The target is a nuclear transport factor 2 family protein from Erythrobacteraceae, and the binder is a nanobody; residues are numbered sequentially along each chain.

Target sequence: MFSWLTKSRLQTARAFVEAMNGRDFAQIKNYLADDVRFIDSSGRELQSADKCLELFHRLLATAPDLQIEIGAIAERGNDILISGRSKTSTAELRGASQWRAKVEGGKIIEWQMYSNRLTPSLILLLMKDES

Starting nanobody sequence: EVQLVESGGGLVQPGGSLRLSCVGSGRISDILATGWYRQAPGQEPEFLARIWISGVTSYADSVKGRFTISRDLAKSTVYLQMDYLKPEDTAVYYCNAPVFLATGPAWGQGTQVTVSS

Here is the predicted structure of the unmutated complex.
């Protein structure tokens, strides 16, 4: 296997989760499209890699032990579907979760979180109202 | 960095109320959330309540309906109102605040709450 082979869309989504778990912000940034669209569990949205990185820095500061365990990952059409668990001592953020990614050109262009719990909106929790 | 100081602990009878205060100083604009925890001797620390930078609150099931977290931004203070106190609420109460781009959260020194006849 040659090292220059392009990652599949599924491999890119998995590598992004692994970069998050490793706190490798250089790789997290590398996997985000400049104009990425992040959608939290309440349907609130952020756009741009810079805003997503700010959210992720804030998330990992409030949940420094957060780990995402992938249970299943599958490609369906243009989407990558991920189910798993968020493990953390920060109670509001733990539990079973699902994610949907769109990947183009080796980069995440859309990342959506789902939860069937009373998990609060990450955007509402962590992003300060600038007005 | 950020310093947190708890106050308002003391001795109270069962069924009584106390209000704890957590006063922040330093880089308080970088605080992402402020939470209350308690620890009784020989037990693991227990999460009680949190107020996020947005003002959203959350509570542990064990205290929901009896404890209320609130804040006064002008005084850089987070409060824990504790009502209907029981002997099992006896513990040292700590406040904790994660700080943006810091190496770890700030912790207060703790304040003792004793619920006894």
């Amino acid at each position: 296997m040659f090292s220059w082979l392009t990652k599949s869309r599924l491999q890119t989504a998995r590598a992004f989760v692994e970069a998050m778990n490793g706190r490798d912000f250089a790789q997290i940034k590398n996997y985000l499209a400049d104009d990425v669209r992040f959608i939290d569990s309440s349907g609130r949205e952020l756009q741009s890699a810079d805003k997503c990185l700010e959210l992720f820095h804030r998330l990992l500061a409030t949940a420094p032990d957060l780990q995402i365990e992938i249970g299943a990952i599958a490609e369906r059409g243009n989407d990558i579907l991920i189910s798993g668990r968020s493990k953390t001592s920060t109670a509001e953020l733990r539990g079973a979760s699902q994610w949907r990614a769109k990947v183009e050109g080796g980069k995440i262009i859309e990342w959506q979180m789902y939860s069937n719990r009373l998990t609060p909106s990450l955007i509402l929790l962590l992003m300060k109202d600038e007005s | 960095e950020v310093q947190l100081v708890e106050s308002g602990g003391g001795l109270v009878q069962p069924g009584g109320s106390l209000r704890l205060s957590c006063v922040g100083s330093g880089r308080i604009s970088d605080i992402l959330a402020t939470g209350w925890y308690r620890q009784a001797p020989g037990q693991e620390p227990e999460f009680l309540a949190r107020i996020w930078i947005s003002g959203v609150t959350s509570y542990a099931d064990s205290v929901k309906g009896r404890f209320t977290i609130s804040r006064d931004l002008a005084k850089s203070t987070v409060y824990l109102q504790m009502d209907y106190l029981k002997p099992e609420d006896t513990a040292v109460y700590y406040c904790n605040a994660p700080v943006f781009l810091a190496t770890g959260p700030a912790w207060g020194q703790g304040t003792q709450v004793t619920v006894s006849s």

Every structure described here is a computed model, and every verdict on binding is a prediction drawn from how the modelled interface scores, not a measurement.

The first variant is F100Y, in the nanobody's CDR3, and it is predicted to be beneficial. In the starting design, F100 lies against H57 and R58 of the target. Y100 keeps both neighbours and adds E54. Tyrosine retains the aromatic ring and brings a polar hydroxyl, which probably suits a surface that mixes a histidine with charged residues. Elsewhere, S54 of the binder loses its hydrogen bond to the backbone of the target's L124, so the gain comes despite a small loss. F100Y is carried forward into the working design.

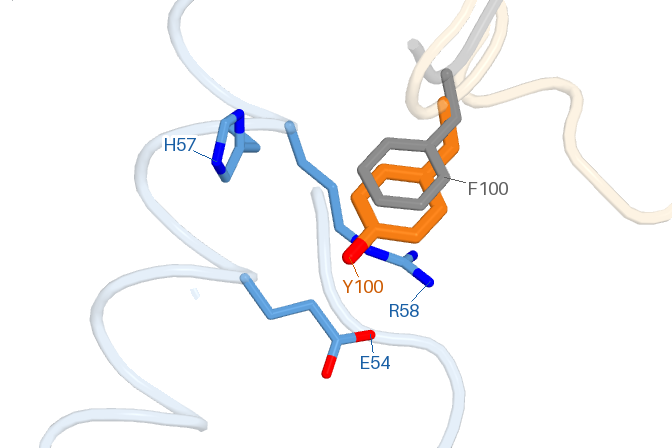
F100Y in close-up, with the old side chain in gray, the new one in orange and the target's E54, H57 and R58 in blue. Dashes in these pictures mark polar contacts in a single prediction; the text counts only contacts that most of the models share.

The next variant, S54G/V56F/P98A, changes two CDR2 residues and one in CDR3, and is predicted to be deleterious. G54 has no side chain to rest on the target's L124, as S54 does, and makes only glancing contact. F56 keeps L125 and adds P120, while A98 still meets T62, as P98 did. W52 also gains contact with L93. The lost serine side chain is a possible cost, but the three substitutions are not separated, so none can be blamed. The working design is unchanged.

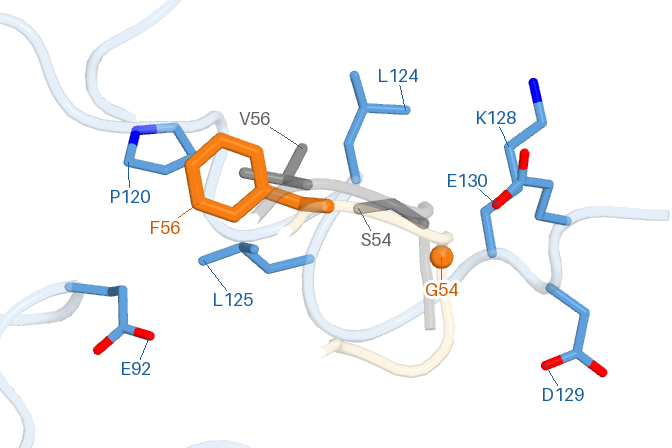
V56F and S54G beside the target's E92, P120, L124, L125, K128, D129 and E130.

S54P/Y100L/L101I again spans CDR2 and CDR3, and is predicted to be strongly deleterious. In the working design, S54 touches L124, Y100 covers E54, H57 and R58, and L101 rests on H57. The model offers no reliable placement for any of the three replacements. Y100L removes both an aromatic ring and a hydroxyl from a polar patch, a plausible contributor, but the shares of the three edits remain unknown. The working design stays as it was.

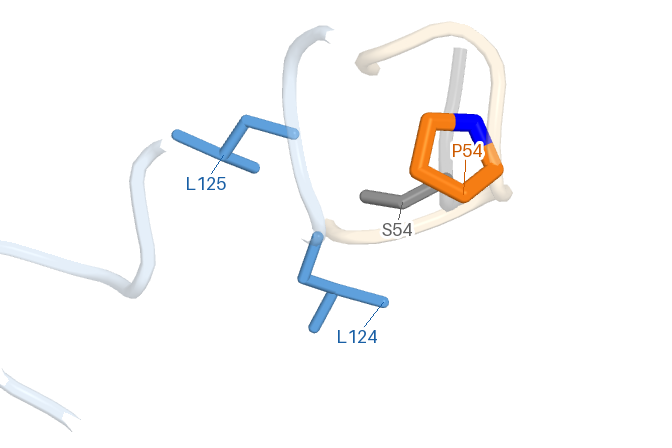
S54P near the target's L124 and L125.

I53D, a single CDR2 substitution, is predicted to be strongly deleterious. I53 packs against the target's L126 and K128. The model cannot place D53 with confidence, so its contacts are unknown. K128 might seem to welcome an acid, but the neighbouring D129 and E130 are themselves acidic, and repulsion from them is a possible cost. I53 is kept.

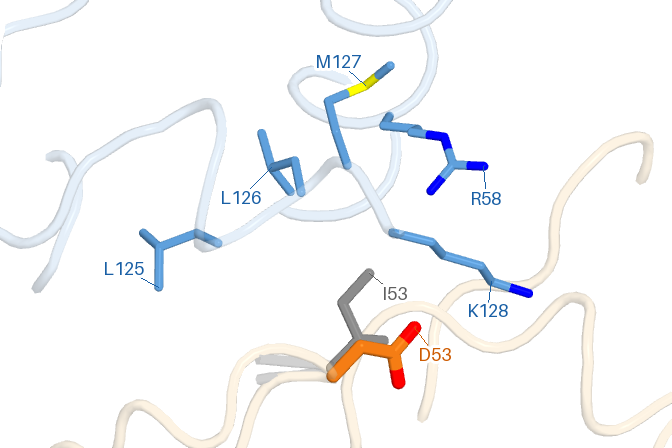
I53D laid onto the working design's pose, with the target's R58, L125, L126, M127 and K128.

S58T, also in CDR2, is predicted to be neutral. S58 hydrogen-bonds to the target's E92 and packs against it, and T58 does both as well. Threonine keeps the hydroxyl and adds only a methyl group, which probably explains why so little changes. Nearby, S54 regains its hydrogen bond to the backbone of L124 and V56 touches L124, yet neither shifts the prediction noticeably. The substitution is harmless but is not carried forward.

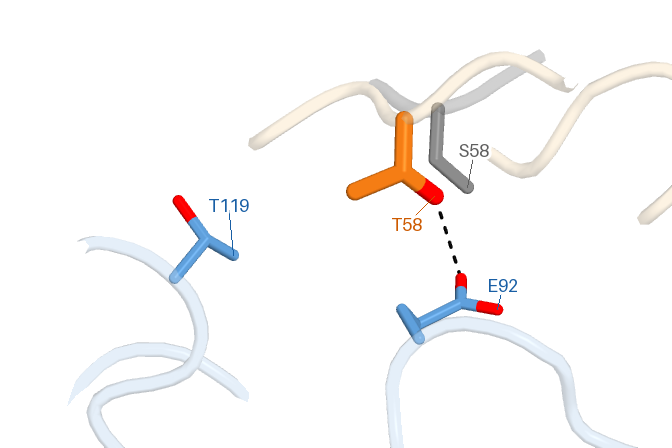
S58T with the target's E92 and T119.

W52F, at the centre of CDR2, is predicted to be strongly deleterious. W52 spans the target's T62, T90, E92, L125 and L126 and hydrogen-bonds to E92. F52 keeps only E92 and L125, without the hydrogen bond, and L32 of the binder loses T62. Phenylalanine is aromatic too, but it is smaller and lacks tryptophan's polar group, so lost coverage is the likely reason. W52 remains.

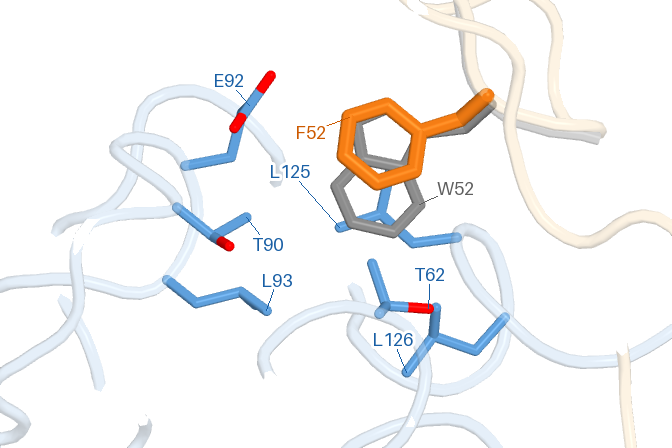
W52F with the target's T62, T90, E92, L93, L125 and L126.

D30Y/W52R/S54G is predicted to be strongly deleterious. D30, in CDR1, has no steady contact with the target, whereas W52 has its broad set and S54 touches L124. None of the new residues is placed with confidence. W52R gives up a large aromatic surface beside L125 and L126, which may well matter even with the acidic E92 close by, but the trial cannot isolate it. Nothing is carried forward.

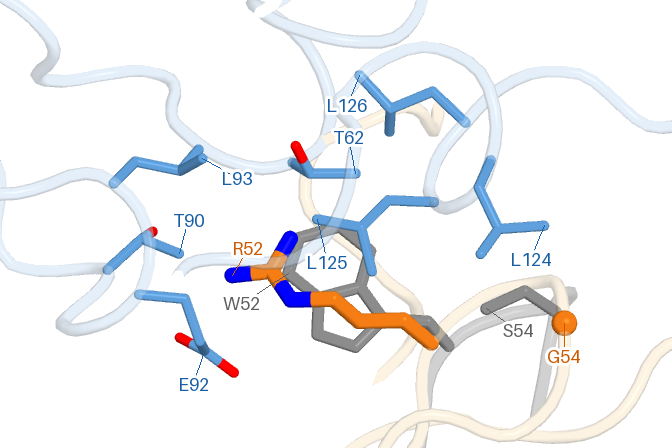
W52R and S54G laid onto the working design's pose, with the target's T62, T90, E92, L93, L124, L125 and L126.

W52F/I53R/P98A is predicted to be strongly beneficial, although W52F alone is predicted to be harmful. Here F52 retains T62, E92, L125 and L126, losing only T90 and the hydrogen bond. R53 gives up L126 and K128 but forms a salt bridge with the target's D129, and its backbone hydrogen-bonds with the backbone of E130. Framework residue R71 gains a salt bridge with E130, and A98 still meets T62. One unfavourable feature is that R53 sits close to R58, a like charge. Positive charge facing D129 and E130 probably helps, but the trial does not divide the credit between I53R and P98A. All three substitutions join F100Y in the working design.

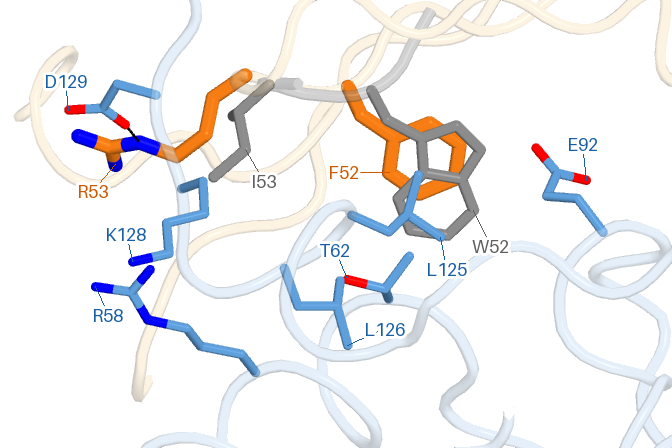
W52F and I53R with the target's R58, T62, E92, L125, L126, K128 and D129.

V99G, in CDR3, is predicted to be strongly deleterious. V99 only grazes the target's A61, while G99 forms a backbone-to-backbone hydrogen bond with it. The neighbours pay, however: Y100 trades E54 for A61, and L101 loses H57. S54 also moves from L125 to K128. Losing the valine side chain probably disturbs the residues beside it, though the contacts explain the size of the drop only in part. V99 stays.

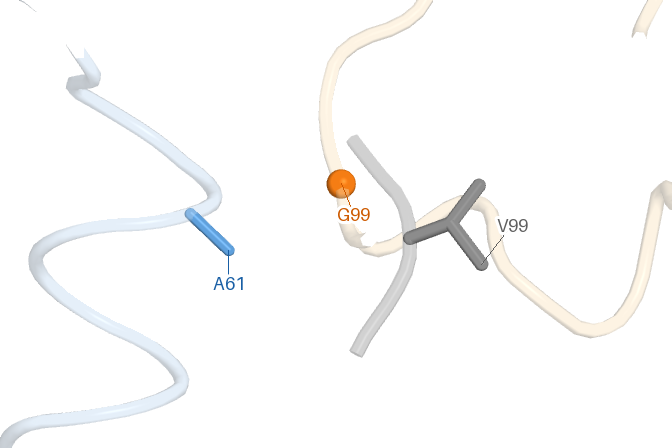
V99G beside the target's A61.

A102E, further along CDR3, is predicted to be neutral. A102 has no steady contact with the target, and E102 does no more than brush A61. A new negative charge that meets so little of the target would be expected to change little. The working design keeps A102.

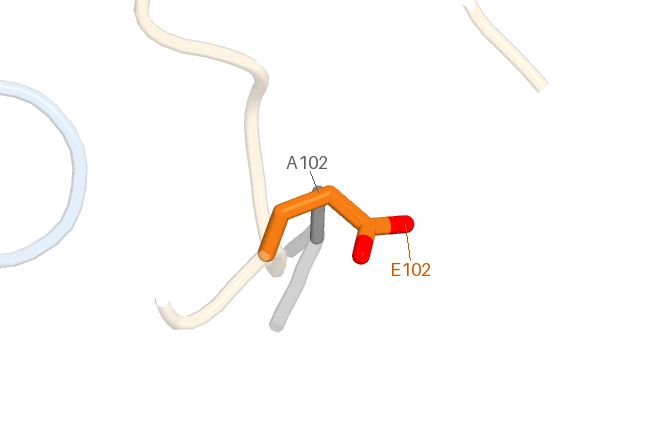
A102E, with no target residue close enough to be drawn.

R53N is predicted to be deleterious. N53 keeps the backbone hydrogen bond with the target's E130 but loses the salt bridge with D129. It also removes the like charge near R58, and that relief evidently does not compensate. Asparagine is polar but uncharged, so the missing positive charge is the likely reason. R53 is retained.

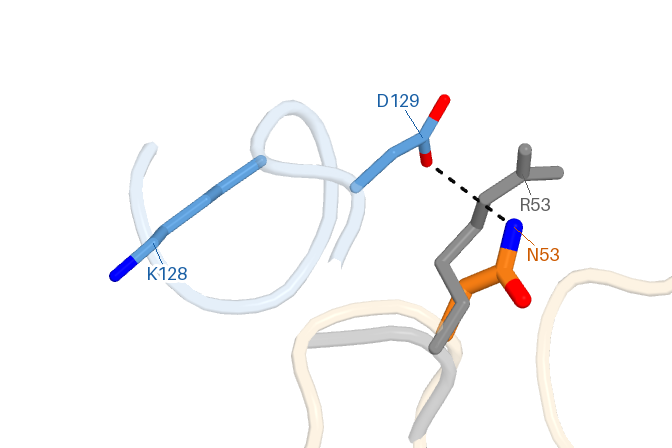
R53N with the target's K128 and D129.

F52V/S54L/Y100K is predicted to be strongly deleterious. It alters three contact residues at once: F52 on T62, E92, L125 and L126; S54, which hydrogen-bonds to the backbone of L125; and Y100 on E54, H57 and R58. No replacement has a trustworthy position. Two aromatic rings disappear, and K100 would bring a positive charge towards R58, but these effects cannot be told apart. The working design does not change.

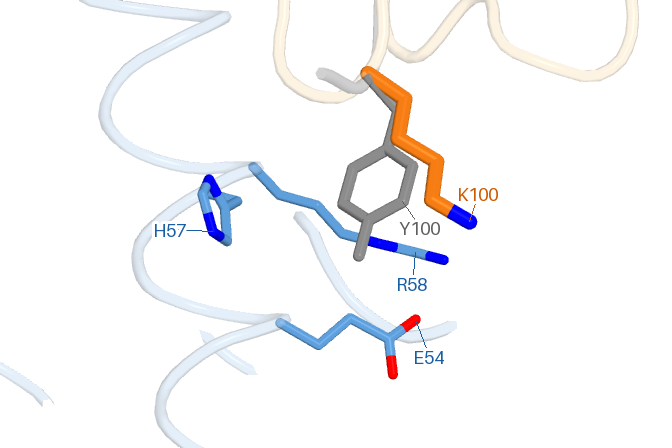
Y100K laid onto the working design's pose, with the target's E54, H57 and R58.

F52M/G55E/V56T, all in CDR2, is predicted to be strongly deleterious. M52 keeps T62 and L125 but loses E92 and L126. E55 places a negative charge near the target's E130, where G55 makes only slight contact. T56 still packs on L125, and A98 loses T62. The acidic pair at E55 and E130 is a likely penalty, alongside the reduced coverage at position 52, but the three edits are untested singly here. None is kept.

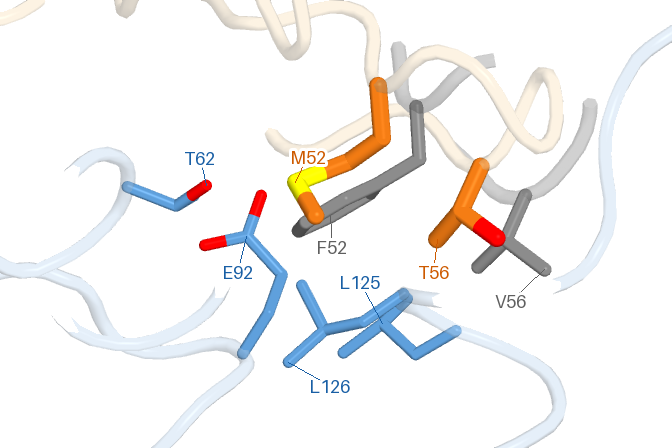
F52M and V56T with the target's T62, E92, L125 and L126.

R53D is predicted to be strongly deleterious. It replaces the arginine that pairs with the target's D129, and the model finds no dependable position for D53. Reversing the charge beside D129 and E130 would be expected to turn attraction into repulsion. R53 stays in the working design.

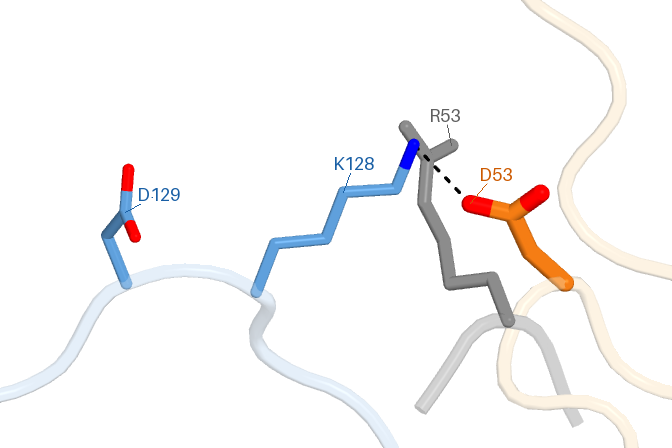
R53D with the target's K128 and D129.

Y100F, which reverses the first substitution, is predicted to be deleterious. F100 still packs on H57 and R58 but no longer reaches E54, and F52 loses T62 and L126. Removing the hydroxyl again costs the E54 contact, so its size and polarity probably matter here. Y100 is kept.

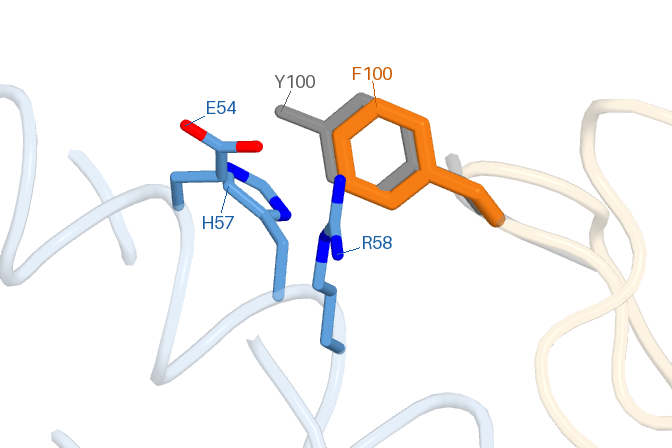
Y100F with the target's E54, H57 and R58.

A33N/F52L/G55V is predicted to be strongly deleterious. A33, in CDR1, and G55 barely meet the target, at T62 and E130 respectively, while F52 has four neighbours there. All three new residues lack a confident placement. The lost aromatic ring at position 52 is a reasonable suspect, but the combination proves nothing about it. The working design is unaltered.

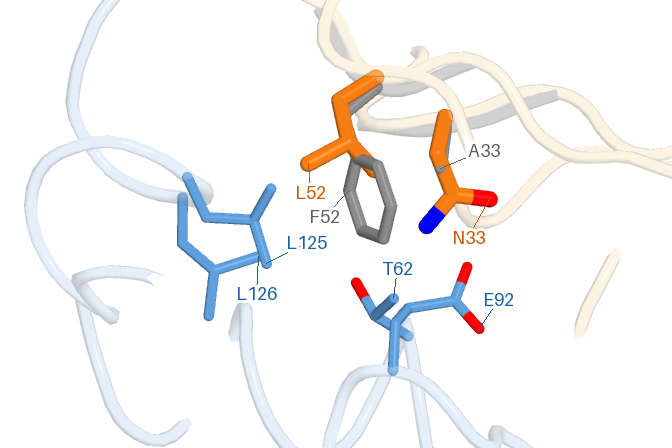
F52L and A33N laid onto the working design's pose, with the target's T62, E92, L125 and L126.

V99P is predicted to be strongly deleterious. V99 only skims A61, and the model does not place P99 reliably. The contacts therefore do not explain the result. V99 remains.

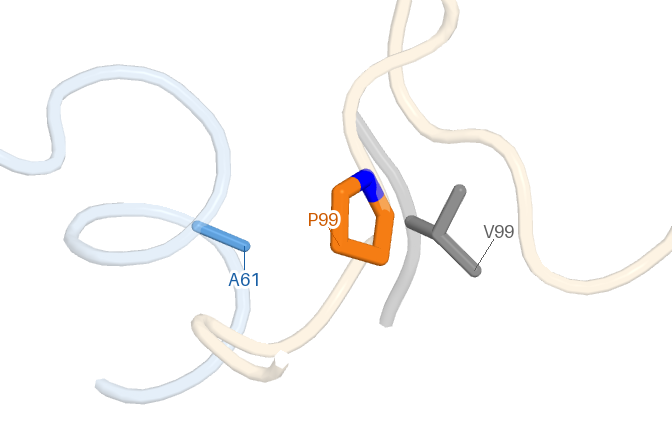
V99P laid onto the working design's pose, beside the target's A61.

F52L, now tested alone, is predicted to be deleterious. L52 keeps E92 but loses T62, L125 and L126. Around it, R50's packing shifts from E92 to T90, and A98 loses T62. Leucine is nonpolar but smaller and not aromatic, so it probably covers too little of this surface. F52 is retained.

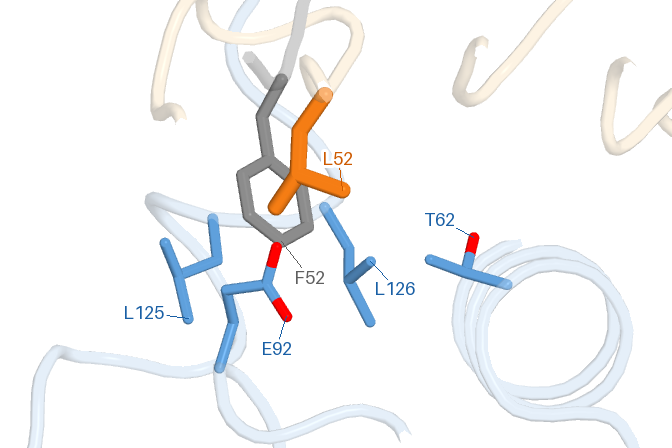
F52L with the target's T62, E92, L125 and L126.

The overall best design therefore carries F100Y, W52F, I53R and P98A, and is predicted to be strongly improved over the starting nanobody.

Final nanobody sequence: EVQLVESGGGLVQPGGSLRLSCVGSGRISDILATGWYRQAPGQEPEFLARIFRSGVTSYADSVKGRFTISRDLAKSTVYLQMDYLKPEDTAVYYCNAAVYLATGPAWGQGTQVTVSS

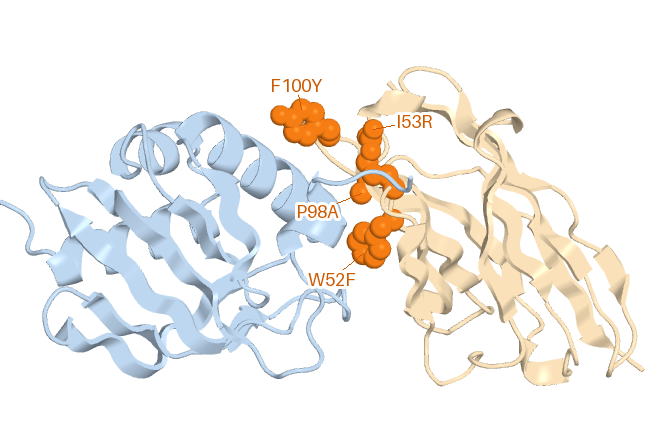
The whole final complex, with the target in pale blue, the binder in pale orange and the side chains that differ from the start as orange spheres.

The predictions favor a binder that covers the target's T62, E92, L125 and L126 with an aromatic side chain at position 52. Leucine there is predicted to be harmful on its own, while methionine and valine appear only in harmful combinations. Phenylalanine is not a free swap for tryptophan: it is harmful alone in the earlier design and helpful only together with I53R and P98A. Tryptophan is never tried beside R53, so which ring is better there remains open.

Position 53 favors a positive charge facing D129 and E130. Asparagine is predicted to be worse than arginine, and aspartate is strongly harmful in both settings tried. Position 100 favors tyrosine, whose hydroxyl accompanies contact with E54 while its ring covers H57 and R58; phenylalanine is the weaker choice in both directions tested. Near E92, R50 supplies a salt bridge and is never varied, while position 58 accepts either small hydroxyl side chain, serine or threonine.

V99 is best left alone, since glycine and proline are both strongly harmful, for reasons the contacts only partly reveal. S54, G55 and V56 change only within harmful combinations, so keeping them is the cautious choice rather than a proven rule. P98A belongs to a helpful combination, but its own effect is unknown. A102 tolerates a glutamate, probably because it meets so little of the target. Above all, the predictions warn against putting negative charge opposite D129 and E130, and against shrinking the aromatic surface at positions 52 and 100.